# Designing an antibody Fv against a cupin domain-containing protein from Nostocales

Target sequence: MQFSLVCLTADTEIPEHVASRNISVTVIEGRGVLTLEGREITLQPGVFVYIPASIPHALRALENLAFLHT

Starting design, numbered sequentially along each chain: VH: QVQLQESGPGLVKPSETLSLTCTVSGGSLSGYYWSWIRQPPGKGLEWIGYIYGSGSTDYNPSLKSRVTISVDTAKNQFSLNLNSVTAADTAVYYCARFDSVESRSRRRGYDEAVWGQGTPVTVSS VL: DIVMTQSPLSLPVTPGEPASMSCRSSQSADDPHLFGRIDWYLQKPGQSPQLLIYLISRRASGVSDRFSGSGSGTNFTLKISRVEAEDVGVYYCMQLTINSITFGPGTKVDIK

Here is the predicted structure of the unmutated complex.
């Protein structure tokens, strides 16, 4: 099992992409928006998002944002 | 239907600054990654940089010390300045629009990249 | 920095036959600090590049179903099921990350 701590400064975008494996995002600190195949999900501490393999997703940090990526 | 068109001088002297403008029609500059790409004669594509958000930029590390990309929202344009040019900077220069999170969250679906026609620039004494 | 390679660099083809080309990235598209995206472009002679495949395997608007993309990690493939004369040009793979774009050197497709 792999996990990474990802830290983005406010206004940073992760452009739309896909992953080859199922992944998850667990928000630790900050705020952002995750777009999952056209749906918006508000990111804030405690939010957990499961993203199936091959599903397009993108992310924008609204504040300095920290999340676990697994 | 969004269209991009490059403009600027086709000939620039060595050590001078190359200045190009991309005019966007049929759409707003709001959102998206507004990019410059070049192609030296007989060679492949090389990304120069882009501008996005409220003026954030990222540049190709090999060019970063010489490059400035800016936007003029009143004219619906974005521009490239490349300082201190040499013959190695001779290329066709393209502008392009790439999709962004901001624009995607306000619409349904993916916006495909749009490229200008390209403008040839020669650096020669 | 990301280095993209493509193979072969020159691909002579016969109309009606299949063609295949590959793209390799020096850093995985799944790297959790890059969040890489792989797209394919075709530049026909005398034209601007045009998008063929985005997000590894999705065809752009108006692109024939003869084109397909696949791959993961560091290795990606573009296939043409039956080559037509209009397919001549240079095919570039592109990796877009959080803060950069990198093009491969291109595969030049010509009719034999």
């Amino acid at each position: 099992m792999q996990f990474s701590l990802v830290c983005l400064t406010a206004d940073t975008e992760i452009p739309e992409h896909v992953a080859s494996r199922n992944i998850s995002v667990t928000v630790i600190e900050g705020r952002g928006v995750l777009t999952l195949e056209g749906r918006e999900i508000t990111l804030q501490p405690g939010v957990f998002v499961y993203i199936p393999a091959s599903i397009p997703h993108a992310l924008r940090a609204l504040e300095n944002l920290a999340f676990l990526h697994t | 239907q969004v269209q991009l068109q490059e403009s600027g001088p086709g000939l620039v002297k060595p050590s001078e600054t190359l200045s190009l403008t991309c005019t966007v029609s049929g759409g707003s500059l709001s959102g998206y990654y507004w990019s410059w790409i070049r192609q030296p004669p007989g060679k492949g594509l090389e990304w120069i940089g882009y501008i996005y958000g409220s003026g954030s930029t990222d540049y190709n590390p090999s060019l970063k010390s010489r490059v400035t990309i800016s936007v003029d929202t009143a004219k619906n344009q974005f521009s490239l300045n490349l300082n201190s040019v040499t013959a190695a900077d001779t290329a066709v220069y393209y502008c392009a629009r790439f999709d962004s999170v901001e624009s995607r969250s306000r619409r349904r679906g993916y916006d495909e990249a749009v490229w200008g026609q390209g403008t040839p620039v020669t650096v020669s004494s | 920095d990301i280095v993209m390679t493509q193979s072969p660099l020159s691909l002579p083809v016969t109309p009606g036959e299949p063609a295949s080309m590959s793209c390799r990235s020096s850093q995985s598209a799944d790297d959790p600090h890059l969040f890489g995206r792989i797209d394919w472009y075709l530049q026909k002679p005398g034209q601007s590049p045009q998008l063929l495949i985005y997000l590894i395997s999705r065809r752009a608007s108006g692109v024939s179903d003869r084109f397909s993309g696949s791959g993961s990690g560091t290795n990606f493939t573009l296939k043409i099921s039956r080559v037509e004369a209009e397919d001549v040009g240079v095919y570039y793979c592109m990796q877009l990350t959080i803060n950069s774009i990198t093009f491969g050197p291109g595969t030049k497709v010509d009719i034999k």

All structures and effects described here come from computer predictions rather than measurements.

## Round 1: VL P32F

What does P32F do to the predicted strength of the complex?

Result: It weakens it. In the starting design, our first template, VL Pro32 of CDR-L1 rests against target Ser4 and His69. With phenylalanine, the binder has no reliable placement. The larger ring may fit poorly, or the loop may need proline's rigidity.

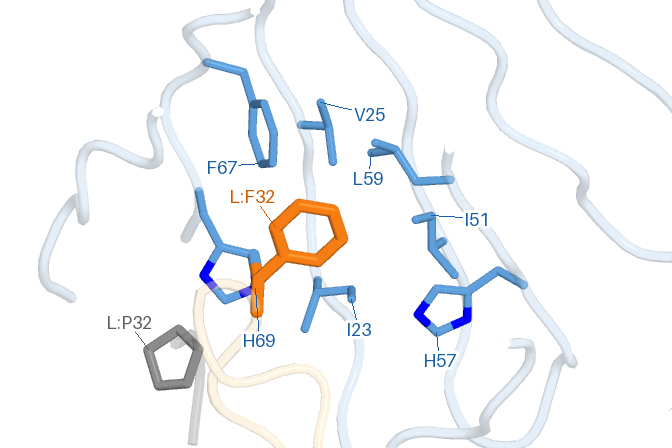
VL P32F, old side chain gray and new orange, with target residues including Phe67 and His69 in blue. Only one of the repeated predictions is pictured each time, with dashes for its possible hydrogen bonds; the discussion ignores those that don't recur across predictions.

## Round 2: VL F35M

What does F35M do to predicted binding?

Result: It weakens binding. VL Phe35, also in CDR-L1, lies against target Val6, Ile14, His17 and His69. Methionine is also hydrophobic, yet the variant's position is uncertain, so contacts cannot explain the loss.

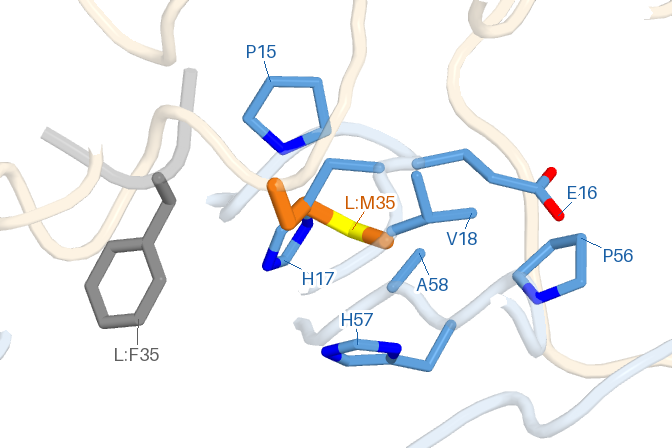
VL F35M overlaid on the template's pose, near target Glu16, His17 and Val18.

## Round 3: VL R37I

Which direction does the predicted affinity move with R37I?

Result: Downward. VL Arg37 of CDR-L1 only grazes target Glu16 and His17, but isoleucine leaves the docking unresolved. A positive charge near the acidic Glu16 may matter more than such light contact suggests.

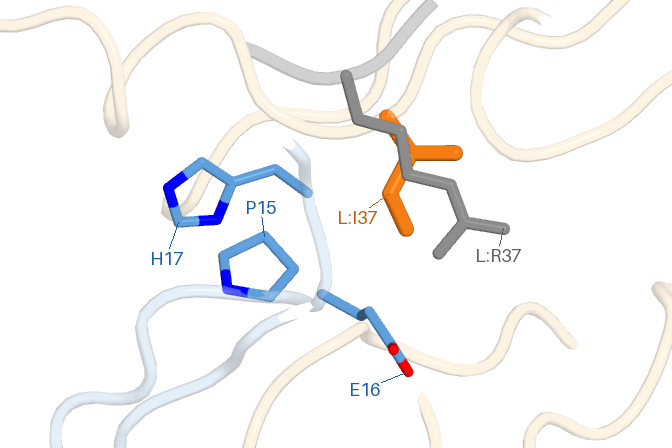
VL R37I overlaid on the template's pose, beside target Pro15, Glu16 and His17.

## Round 4: VL I56Y

Can you tell me what I56Y does to predicted affinity?

Result: It lowers it. VL Ile56 of CDR-L2 meets target Val18, a natural pairing of aliphatic side chains. The tyrosine variant finds no dependable pose, perhaps because its ring is too bulky here.

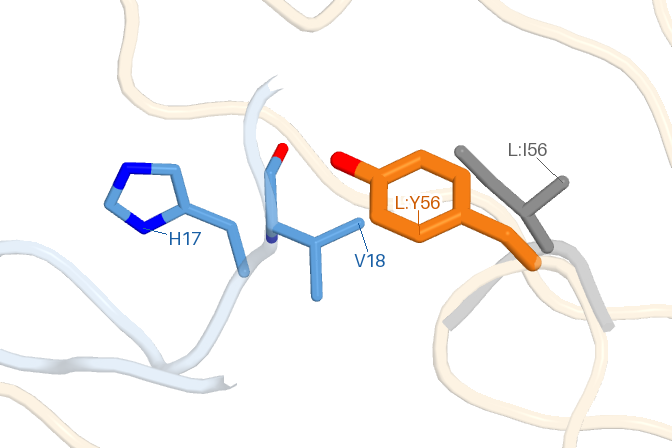
VL I56Y overlaid on the template's pose, beside target His17 and Val18.

## Round 5: VL L55P

What does L55P do to the modelled strength of the complex?

Result: It weakens it. VL Leu55 of CDR-L2 sits against target Glu16, His17 and Pro56. With proline, the arrangement becomes uncertain. Proline offers less nonpolar reach and may also distort the backbone.

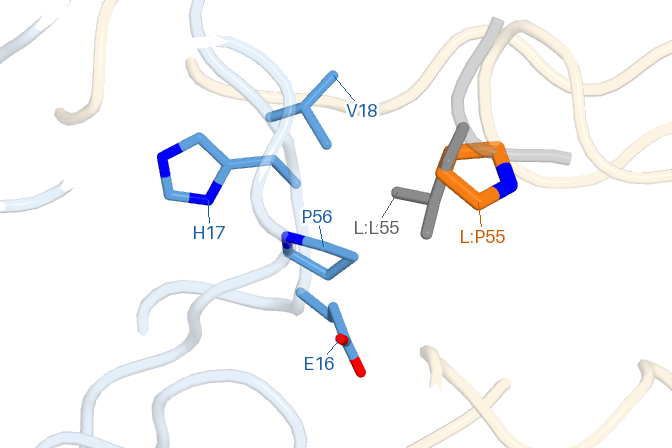
VL L55P overlaid on the template's pose, near target Glu16, His17 and Pro56.

## Round 6: VH Y110N

What does Y110N do to predicted binding?

Result: It strengthens binding. VH Tyr110 of CDR-H3 only brushes target Glu16, and asparagine makes no lasting contact. Elsewhere, VH Tyr52 comes to rest on target Glu13. The benefit seems indirect, perhaps because a smaller residue lets the loops settle. Y110N enters the template.

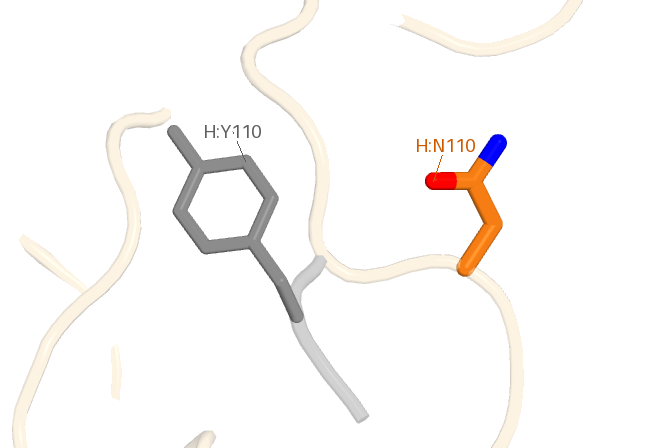
VH Y110N, with the old binder overlaid on the new pose and no target residue close enough to draw.

## Round 7: VH F98R

Which way does the computed affinity move with F98R?

Result: Upward. VH Phe98 of CDR-H3 has no stable target contact, while arginine just reaches target Pro15. VH Asp99 no longer sits near the like-charged target Glu16, though VH Asp111 now does. Target Glu13 loses its hydrogen bond with VH Tyr33 and its packing with VH Tyr52.

These mixed changes give no clear explanation, although added positive charge may suit this acidic patch. F98R joins the template.

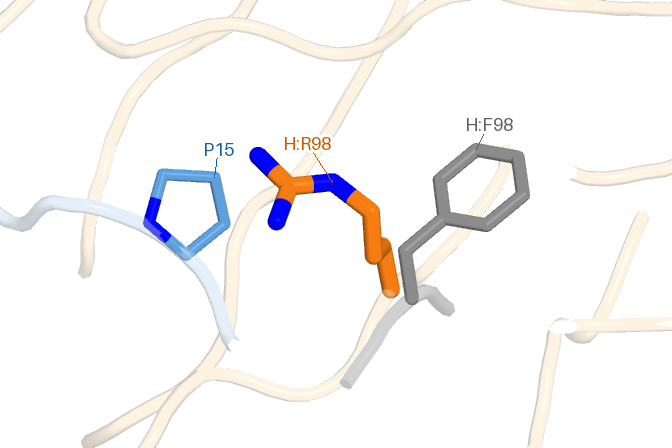
VH F98R beside target Pro15.

## Round 8: VL F35G

Can you tell me what F35G does to predicted affinity?

Result: It raises it. The packing of VL Phe35 on target Val6, Ile14, His17 and His69 gives way to glycine's faint contact with Ile14 and His17. However, VL His33 gains a hydrogen bond to the target Leu5 backbone, VH Tyr33 recovers its bond to target Glu13, and VH Val101 packs against target Arg60.

Glycine may provide room or backbone freedom that lets other residues seat better, which methionine, tried on an earlier template, would not. F35G is carried forward.

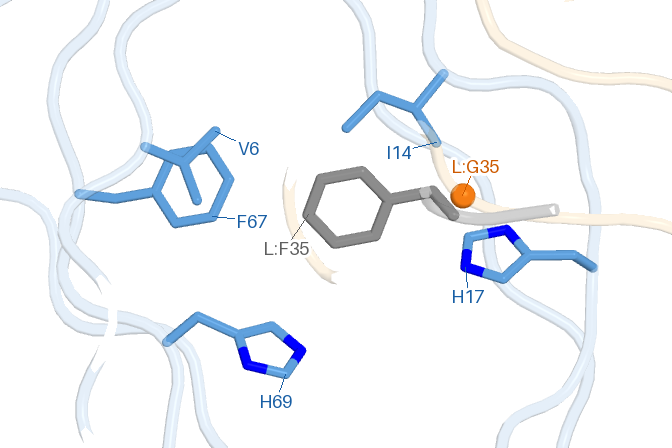
VL F35G near target Val6, Ile14, His17 and His69.

## Round 9: VL D30I

What does D30I do to the predicted strength of the complex?

Result: It weakens it greatly. VL Asp30 of CDR-L1 hydrogen-bonds to the backbone and side chain of target Ser20. Isoleucine's side chain cannot do this and loses steady contact. VL His33 gains packing on target His69 but loses its bond to target Leu5, while VL Pro32 leaves target Ser4 and VL Leu55 leaves target Val18. The aspartate appears to anchor its loop.

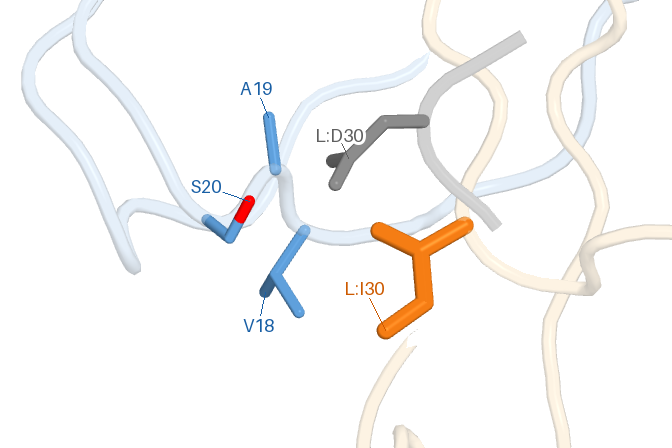
VL D30I near target Val18, Ala19 and Ser20.

## Round 10: VL R37G

What does R37G do to modelled binding?

Result: It weakens binding sharply. In the current template, VL Arg37 packs against target His17. Glycine removes both reach and charge, and no trustworthy pose emerges. Trimming a CDR-L1 side chain is evidently no general recipe.

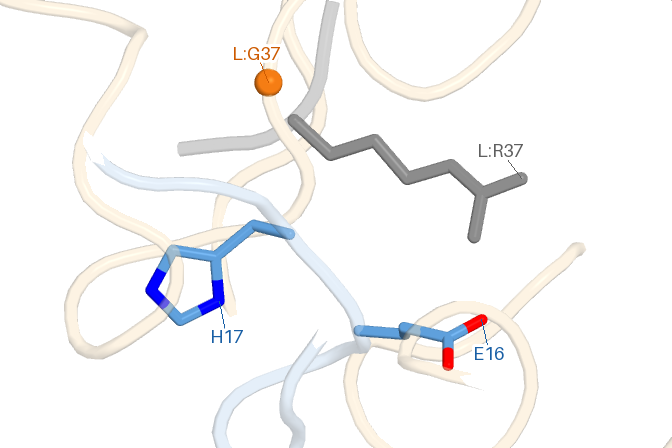
VL R37G overlaid on the template's pose, beside target Glu16 and His17.

## Round 11: VL L55K

Which direction does the predicted affinity move with L55K?

Result: Steeply downward. VL Leu55 now covers target Val18 as well as Glu16, His17 and Pro56. Lysine might seem a good partner for the glutamate, but the variant cannot be placed with confidence. Together with proline, this suggests that leucine's nonpolar shape is what fits.

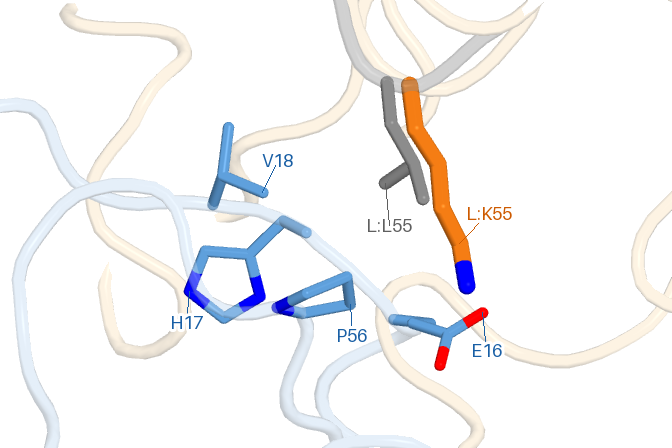
VL L55K overlaid on the template's pose, near target Glu16, His17, Val18 and Pro56.

## Round 12: VL R37N

Can you tell me what R37N does to computed affinity?

Result: It lowers it greatly. Asparagine packs against target His17, as VL Arg37 does, so that contact alone does not explain the difference. Isoleucine, glycine and asparagine all lack arginine's length and positive charge, and either could be what matters near target Glu16.

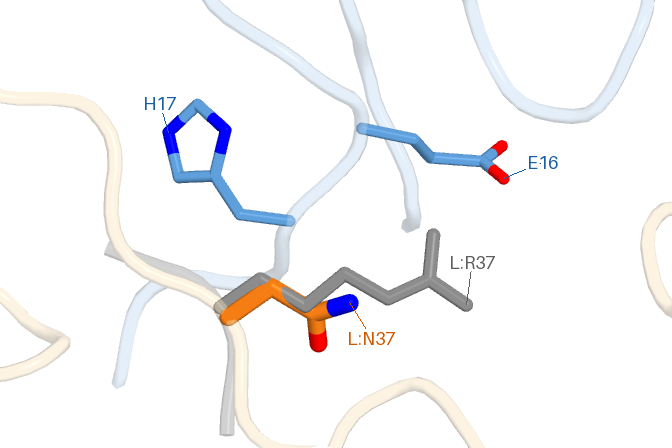
VL R37N beside target Glu16 and His17.

## Round 13: VL D30T

What does D30T do to the modelled strength of the complex?

Result: It weakens it severely. The hydrogen bonds from VL Asp30 to target Ser20 disappear, and threonine merely skims target Val18, Ala19 and Ser20. VL His33 shifts from target Leu5 and Val6 to Ser4, which VL Pro32 leaves. As isoleucine also loses these bonds, the site seems to need the carboxylate, with a hydroxyl no substitute.

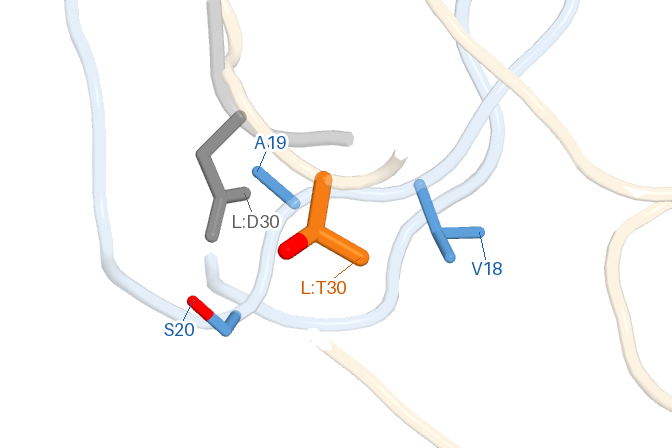
VL D30T near target Val18, Ala19 and Ser20.

## Round 14: VL R58G

What does R58G do to predicted binding?

Result: It weakens binding by a wide margin. VL Arg58 of CDR-L2 forms a salt bridge with target Glu37 and rests on target Pro56; glycine does neither. Across the interface, VH Val101 loses its hold on target Glu13 and Arg60. New polar links, from VH Tyr52, Ser56 and Arg98 to target Arg60, Asp11 and Glu13 respectively, do not compensate.

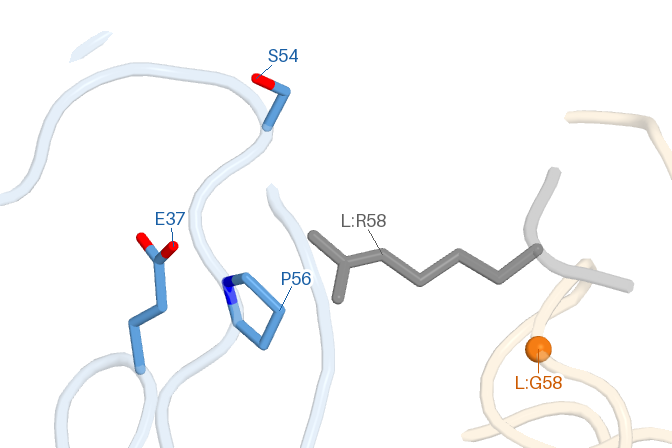
VL R58G near target Glu37, Ser54 and Pro56.

## Round 15: VL R58V

Which way does the expected affinity move with R58V?

Result: Downward. Valine also gives up the contacts of VL Arg58 with target Glu37 and Pro56. VH Tyr33, Tyr52 and Ser56 engage target Asp11, while VH Tyr33 and Val101 lose their hydrogen bonds to target Glu13. Both replacements rearrange the VH contacts, suggesting that this arginine helps orient the whole Fv.

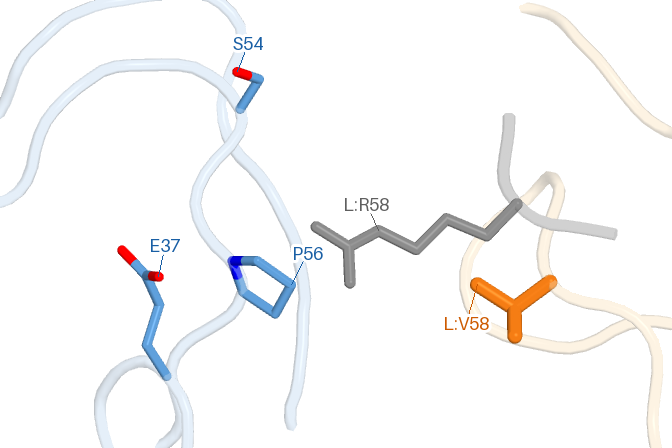
VL R58V near target Glu37, Ser54 and Pro56.

## Round 16: VH R104Y

Can you tell me what R104Y does to predicted affinity?

Result: It lowers it. VH Arg104 of CDR-H3, salt-bridged to target Glu16 at the start, only grazes it in the template. Tyrosine packs against target Glu16, Thr35 and Ala58, and VH Glu102 gains a salt bridge with target Arg60. Yet VL Asp30 loses its packing on target Ser20, and VL His33 its bond to target Leu5. That disturbance, or the lost positive charge, may outweigh the gains.

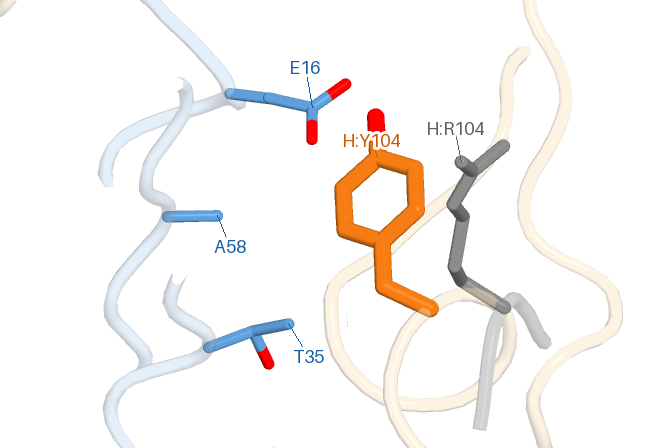
VH R104Y near target Glu16, Thr35 and Ala58.

## What the target wants from a binder

The best design combines VH F98R/Y110N with VL F35G. It is predicted to bind far better than the starting design, and its interface is modelled with confidence.

Final sequence: VH: QVQLQESGPGLVKPSETLSLTCTVSGGSLSGYYWSWIRQPPGKGLEWIGYIYGSGSTDYNPSLKSRVTISVDTAKNQFSLNLNSVTAADTAVYYCARRDSVESRSRRRGNDEAVWGQGTPVTVSS VL: DIVMTQSPLSLPVTPGEPASMSCRSSQSADDPHLGGRIDWYLQKPGQSPQLLIYLISRRASGVSDRFSGSGSGTNFTLKISRVEAEDVGVYYCMQLTINSITFGPGTKVDIK

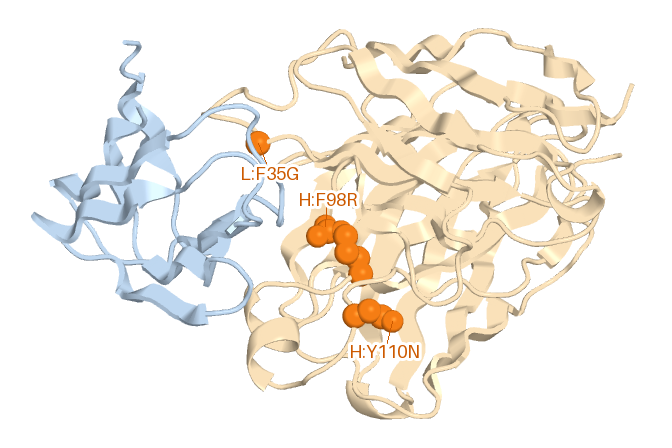
The whole final complex, target pale blue and binder pale orange, with side chains that differ from the start as orange spheres.

In VL, the predictions favor a carboxylate at position 30 for target Ser20, arginine at 37 against target His17, and arginine at 58 for target Glu37 and Pro56. They favor nonpolar residues of moderate size: VL Pro32 on target Ser4 and His69, and VL Leu55 and Ile56 around target Val18. Glycine is preferred at VL 35, apparently letting VL His33 reach the target Leu5 backbone.

In VH, they favor arginine at 98 and 104 and asparagine at 110, though none is a major direct contact. Positions never varied carry the rest: VH Tyr33 and Val101 hydrogen-bond to target Glu13, VH Tyr52 rests on target Arg60, and VH Ser105 bonds to target Glu40, while VL Leu96 and Ile98 cover target Thr12, Ile14 and Pro15.

The predictions argue against aromatic rings at VL 32 or 56, methionine at VL 35, proline or lysine at VL 55, and tyrosine at VH 104. Above all, they favor keeping VL Asp30, Arg37, Leu55 and Arg58, and judging each replacement by its effect on the whole interface.